# Fitting a nanobody to a DUF2513 domain

How do you grip a surface that mixes greasy side chains, charges and exposed backbone? At this site, a strand offers hydrogen bonds, a loop displays phenylalanine and leucine, and polar groups lie all around. A binder has to cover the nonpolar parts while compensating the polar ones for the water it displaces.

Our target is a DUF2513 domain-containing protein from Bacillota: MKLNPDCIRDILLAVEENTGYRKELQISRALPLPEQLQKYDFETVAYHAKQCIMAGLLVKGHPFLRVEIPIADLTPAGHDFLANIRADTNWNRVKQKAKSVGSESLSILIQIASQVITSMLTQLHGF

We start from this nanobody: QVQLVESGGGSVQAGGSLRLSCVASGDTSSIIVYGWFRQAPGKEREGVAALRVKDGSKYYADSVKGRFTVSLDNAKNTVYLQMNSLKPEDTALYYCAALAAPRGPSGSFILLMYWGQGTQVTVSA

Every structure and binding effect you will meet is a computer prediction, with nothing measured. Numbering runs sequentially along each chain, not by an antibody scheme.

The nanobody's CDR3 and the framework just after it run alongside the target's Arg22 to Gln26, backbone to backbone, while several binder side chains gather around the target's Phe64 and Leu65. Each trial makes replacements in the parent, the best binder so far.

## Trial 1: leucine 99 to isoleucine

For binding to the target, leucine 99 to isoleucine is predicted to be highly detrimental. In the parent, this CDR3 leucine rests against the target's Gln26 and Phe64; the variant has no reliable placement. Isoleucine is equally greasy but branches nearer the backbone, so shape is the likely problem. We keep the parent.

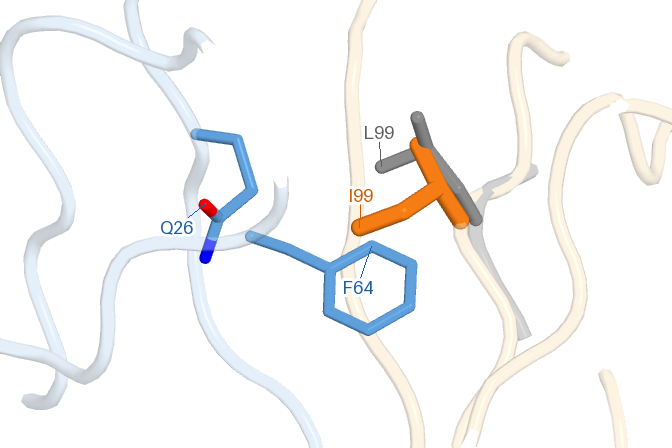
Leucine 99 to isoleucine near Gln26 and Phe64, with the old side chain gray, the new one orange and target residues blue. Throughout, dashed lines are the polar contacts of just the one model drawn; the discussion ignores those that don't recur across predictions.

## Trial 2: isoleucine 110 to methionine and leucine 111 to isoleucine

As a result of these CDR3 replacements, predicted affinity decreases sharply. Ile110 only grazes the target's Asn18 and Leu25, whereas Leu111 contacts the target's Gln26 and Leu31 and bonds to the Gln26 backbone. The variant finds no convincing position, and we cannot divide the blame. Both are dropped.

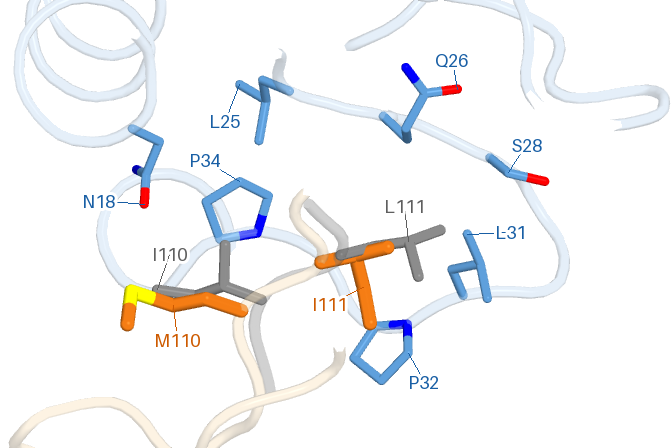
Isoleucine 110 to methionine and leucine 111 to isoleucine, near the target's Asn18, Leu25, Gln26 and Leu31.

## Trial 3: leucine 111 to asparagine

Leucine 111 to asparagine gives what is likely a far poorer binder than the parent. Asparagine keeps the backbone bond and the Leu31 contact, and even adds a hydrogen bond to the target's Pro32 backbone. But packing against Gln26 disappears, and the binder's Leu112 loses the target's Lys23 and Leu25. Apparently the new bond cannot pay for the lost packing, so leucine stays.

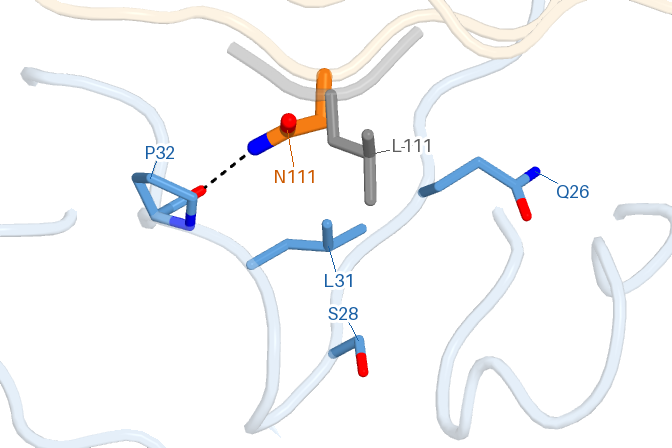
Leucine 111 to asparagine, with the target's Gln26, Ser28, Leu31 and Pro32.

## Trial 4: serine 108 to tyrosine and methionine 113 to glutamate

For binding, this CDR3 pair is predicted to be severely detrimental. Ser108 hydrogen-bonds to the target's Gln38; Met113 lies against the target's Gln26 and Phe64 and pairs its backbone with Glu24. No trustworthy complex emerges for the variant. Either the new bulk or the new charge could be responsible, and neither is kept.

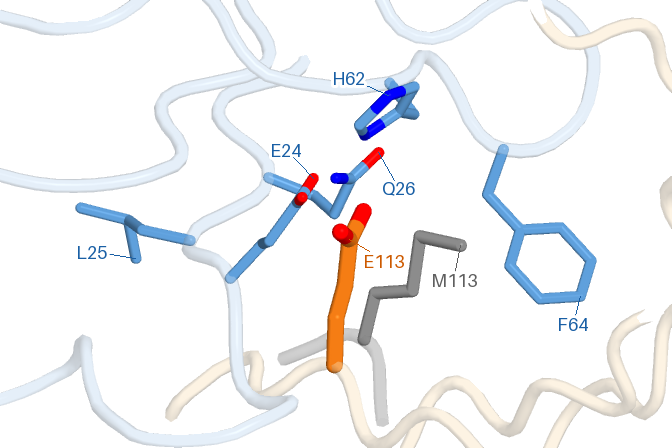
Methionine 113 to glutamate, overlaid on the parent's pose near the target's Glu24, Gln26 and Phe64.

## Trial 5: leucine 111 to isoleucine and leucine 112 to alanine

With these replacements, expected affinity falls steeply. The parent's Leu112 touches the target's Asn18, Lys23 and Leu25, which alanine would struggle to reach, while isoleucine reshapes the side chain facing Gln26 and Leu31. That is inference, since the variant cannot be placed with confidence and neither change is tested alone. The parent stands.

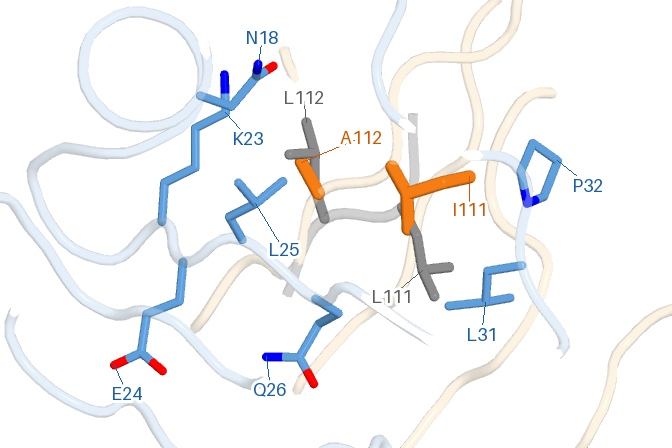
Leucine 111 to isoleucine and leucine 112 to alanine, beside the target's Asn18, Lys23, Leu25, Gln26 and Leu31.

## Trial 6: methionine 113 to glutamate

Methionine 113 to glutamate alone likely makes a much poorer binder than the parent. Again there is no dependable pose. A carboxylate beside the target's Phe64 ring and near its acidic Glu24 probably pays heavily for shedding water. This replacement, which we discard, suffices to explain trial 4 and leaves Tyr108 unjudged.

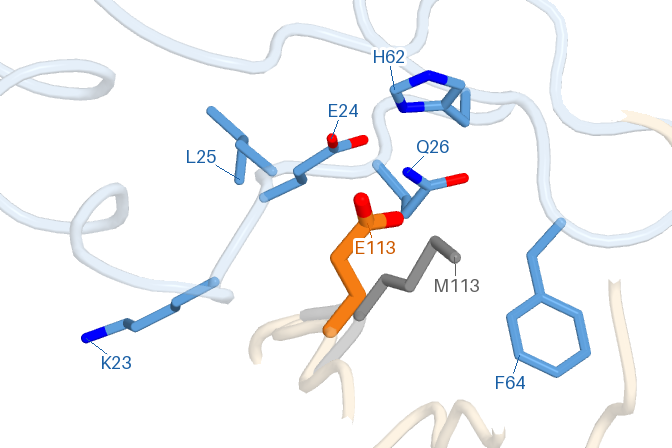
Methionine 113 to glutamate, superimposed on the parent's pose among the target's Glu24, Gln26, His62 and Phe64.

## Trial 7: isoleucine 110 to valine

For binding to the target, isoleucine 110 to valine is predicted to be beneficial. Where isoleucine merely brushes the target's Asn18 and Leu25, valine settles against Asn18. Notice that removing a carbon firms up a contact, perhaps by letting the loop sit more snugly. This becomes the parent.

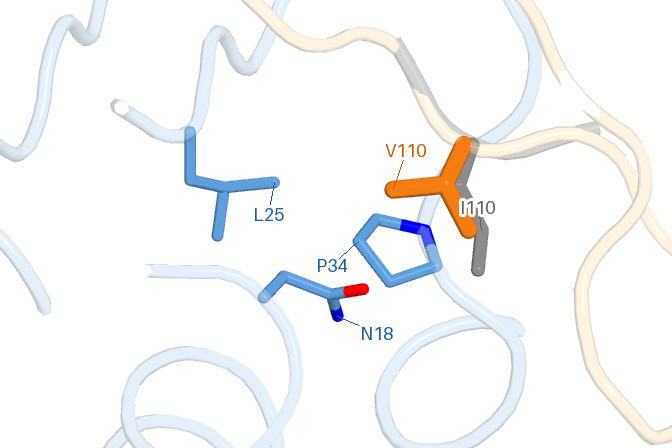
Isoleucine 110 to valine, with the target's Asn18, Leu25 and Pro34.

## Trial 8: valine 33 to phenylalanine and serine 106 to glycine

As a result of these replacements, predicted affinity increases. In CDR1, Phe33 meets the target's Phe64 and Leu65 as valine did, and the binder's Ala50 now reaches Phe64 too. In CDR3, glycine nearly gives up serine's contact with the target's Glu35. An aromatic ring plausibly covers the nonpolar patch better, but glycine's flexibility could also contribute. Both go forward.

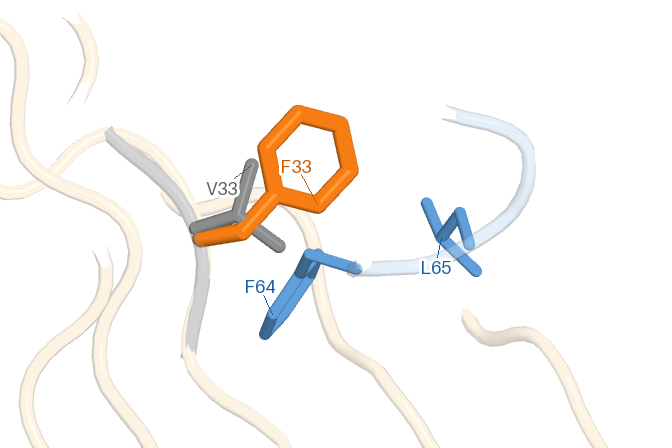
Valine 33 to phenylalanine, beside the target's Phe64 and Leu65.

## Trial 9: proline 102 to valine and methionine 113 to isoleucine

This CDR3 pair likely yields a better binder than the parent. Position 102 has no lasting target contact either way. Ile113 keeps the Glu24 backbone bond and the Gln26 and Phe64 contacts, but lacks the touch on the target's His62 that methionine makes in this parent. The binder's Gln117 also leaves the target's Arg22. These contacts do not explain the gain, and we carry both replacements forward.

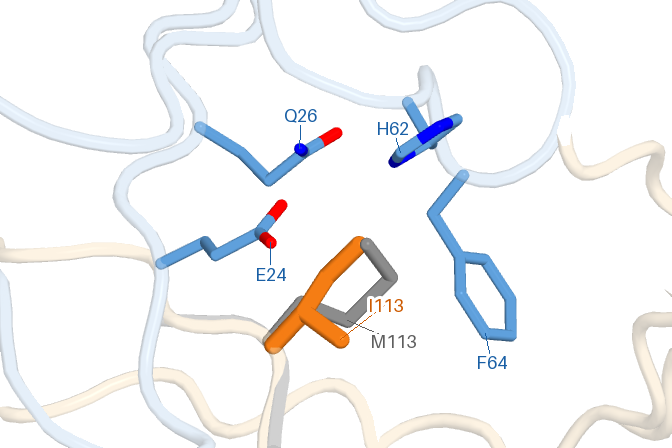
Methionine 113 to isoleucine, with the target's Glu24, Gln26, His62 and Phe64.

## Trial 10: tyrosine 59 to glycine and serine 108 to leucine

For binding, these replacements are predicted to be strongly detrimental. In CDR2, glycine forfeits tyrosine's contact with the target's Leu65, which the binder's Ala50 also loses. Ser108 nestles against the target's Pro34, Glu35 and Gln38, but leucine retains only Gln38; the binder's Pro105 and Phe109 part from the target's Glu35 and Pro32. Both regions loosen, so either change may be responsible. We keep neither.

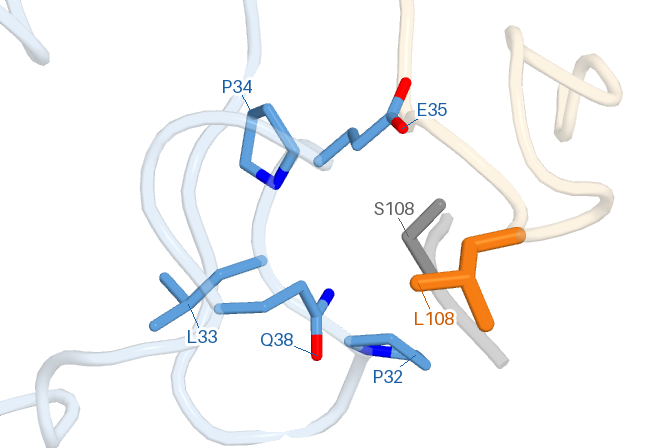
Serine 108 to leucine, near the target's Pro34, Glu35 and Gln38.

## Trial 11: leucine 99 to methionine and proline 105 to alanine

With this CDR3 pair, modelled affinity decreases. Met99 holds the target's Phe64 but misses Gln26. Ala105 scarcely reaches the target's Glu35, on which proline rested, and the binder's Ser108 loses the target's Pro34. The result fits a preference for leucine's shape at 99, though losing proline's rigidity could matter as well. The parent stays.

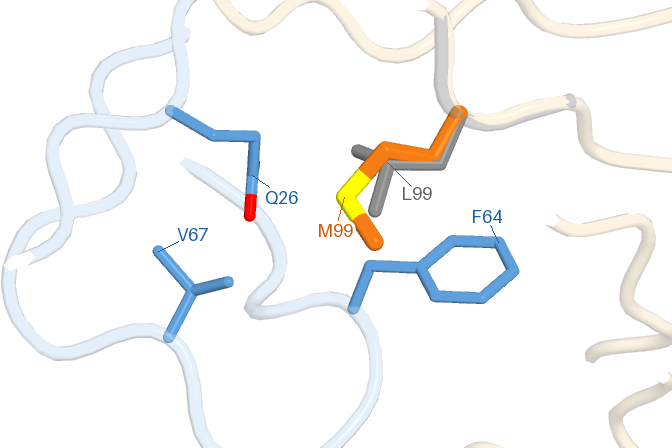
Leucine 99 to methionine, with the target's Gln26, Phe64 and Val67.

## Trial 12: tyrosine 34 to glutamate

Tyrosine 34 to glutamate, in CDR1, likely gives a poorer binder than the parent. Both side chains only skim the target's Phe64. The losses appear in CDR3, where Pro105 leaves the target's Glu35 and Ser108 leaves its Pro34 and Gln38. Perhaps tyrosine supports that loop within the nanobody; we retain it.

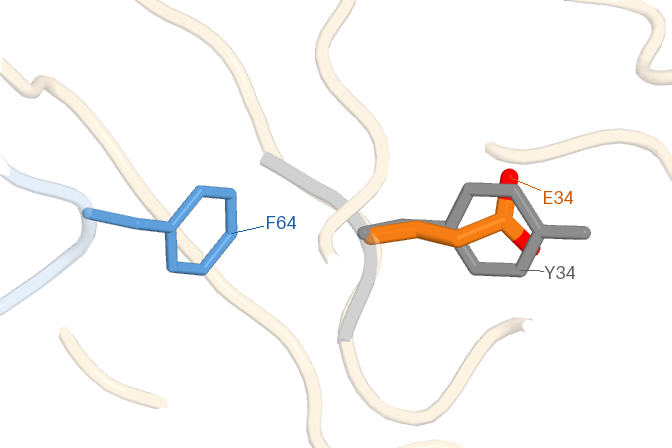
Tyrosine 34 to glutamate, near the target's Phe64.

## Trial 13: glycine 107 to arginine and isoleucine 113 to valine

For binding, this CDR3 pair is predicted to be neutral. Arginine, like glycine, hardly meets the target's Pro32 and Gln38. Valine preserves isoleucine's backbone bond and packing, although the binder's Tyr59 slips off the target's Leu65. A smaller nonpolar residue seems adequate at 113, but with no gain the parent remains.

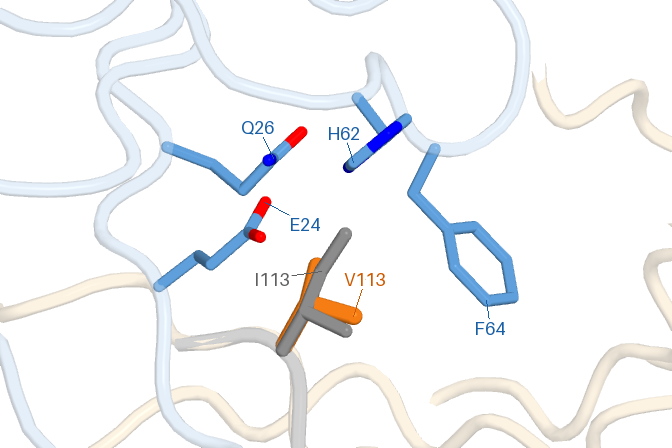
Isoleucine 113 to valine, with the target's Glu24, Gln26, His62 and Phe64.

## Trial 14: isoleucine 32 to arginine and lysine 54 to serine

As a result of these replacements, in CDR1 and CDR2 respectively, predicted affinity decreases. Neither position holds a steady target contact before or after. Yet the binder's Pro105 and Ser108 both lose the target's Glu35, and Ser108 also loses Pro34. The effect looks indirect, its source is unclear, and both changes are dropped.

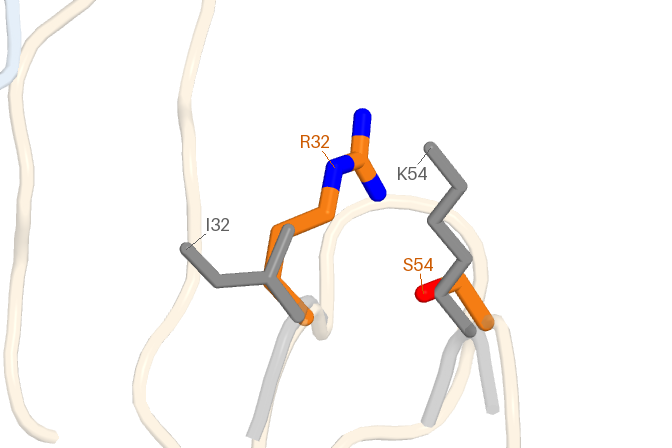
Isoleucine 32 to arginine and lysine 54 to serine, with no target residue near enough to show.

## Trial 15: isoleucine 113 to methionine

Isoleucine 113 back to methionine leaves a binder likely on par with the parent. Methionine keeps isoleucine's contacts and regains the target's His62, while the binder's Leu112 loses the target's Leu25. We keep isoleucine. Because this reversal makes little difference, the gain in trial 9 probably owes more to Val102, perhaps through loop shape.

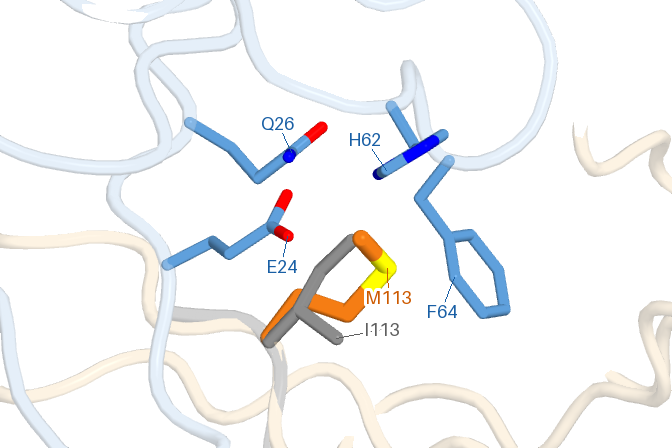
Isoleucine 113 to methionine, among the target's Glu24, Gln26, His62 and Phe64.

## The resulting design

The best design overall comes from trial 9 and carries Phe33, Val102, Gly106, Val110 and Ile113. It is predicted to bind far better than the starting nanobody, with a confidently modelled interface.

Its sequence is: QVQLVESGGGSVQAGGSLRLSCVASGDTSSIIFYGWFRQAPGKEREGVAALRVKDGSKYYADSVKGRFTVSLDNAKNTVYLQMNSLKPEDTALYYCAALAAVRGPGGSFVLLIYWGQGTQVTVSA

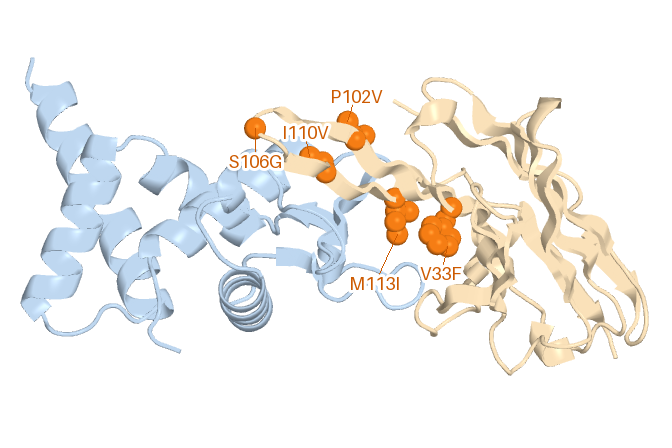
The final complex, with the target pale blue, the binder pale orange and side chains that differ from the start as orange spheres.

## What this target wants

The predictions favor a binder that pairs its backbone with the target's Gln26, Glu24 and Arg22, here through Leu111, Ile113 and Trp115. Along that stretch they favor nonpolar side chains: compact valine at 110, leucines at 111 and 112, and isoleucine, methionine or apparently valine at 113.

The target's Phe64 and Leu65 call for a hydrophobic cover, supplied by the binder's Phe33, Phe37, Ala50, Tyr59, Ala97 and Leu99. Near the target's Pro34, Glu35 and Gln38, the favored design uses Pro105 and a small Ser108, though these are changed only in pairs.

The predictions argue against glutamate at 113 or 34, asparagine at 111 and isoleucine at 99, and more tentatively against isoleucine at 111 or bulk at 108. They also counsel care with residues outside the interface, which may help hold CDR3 against the target.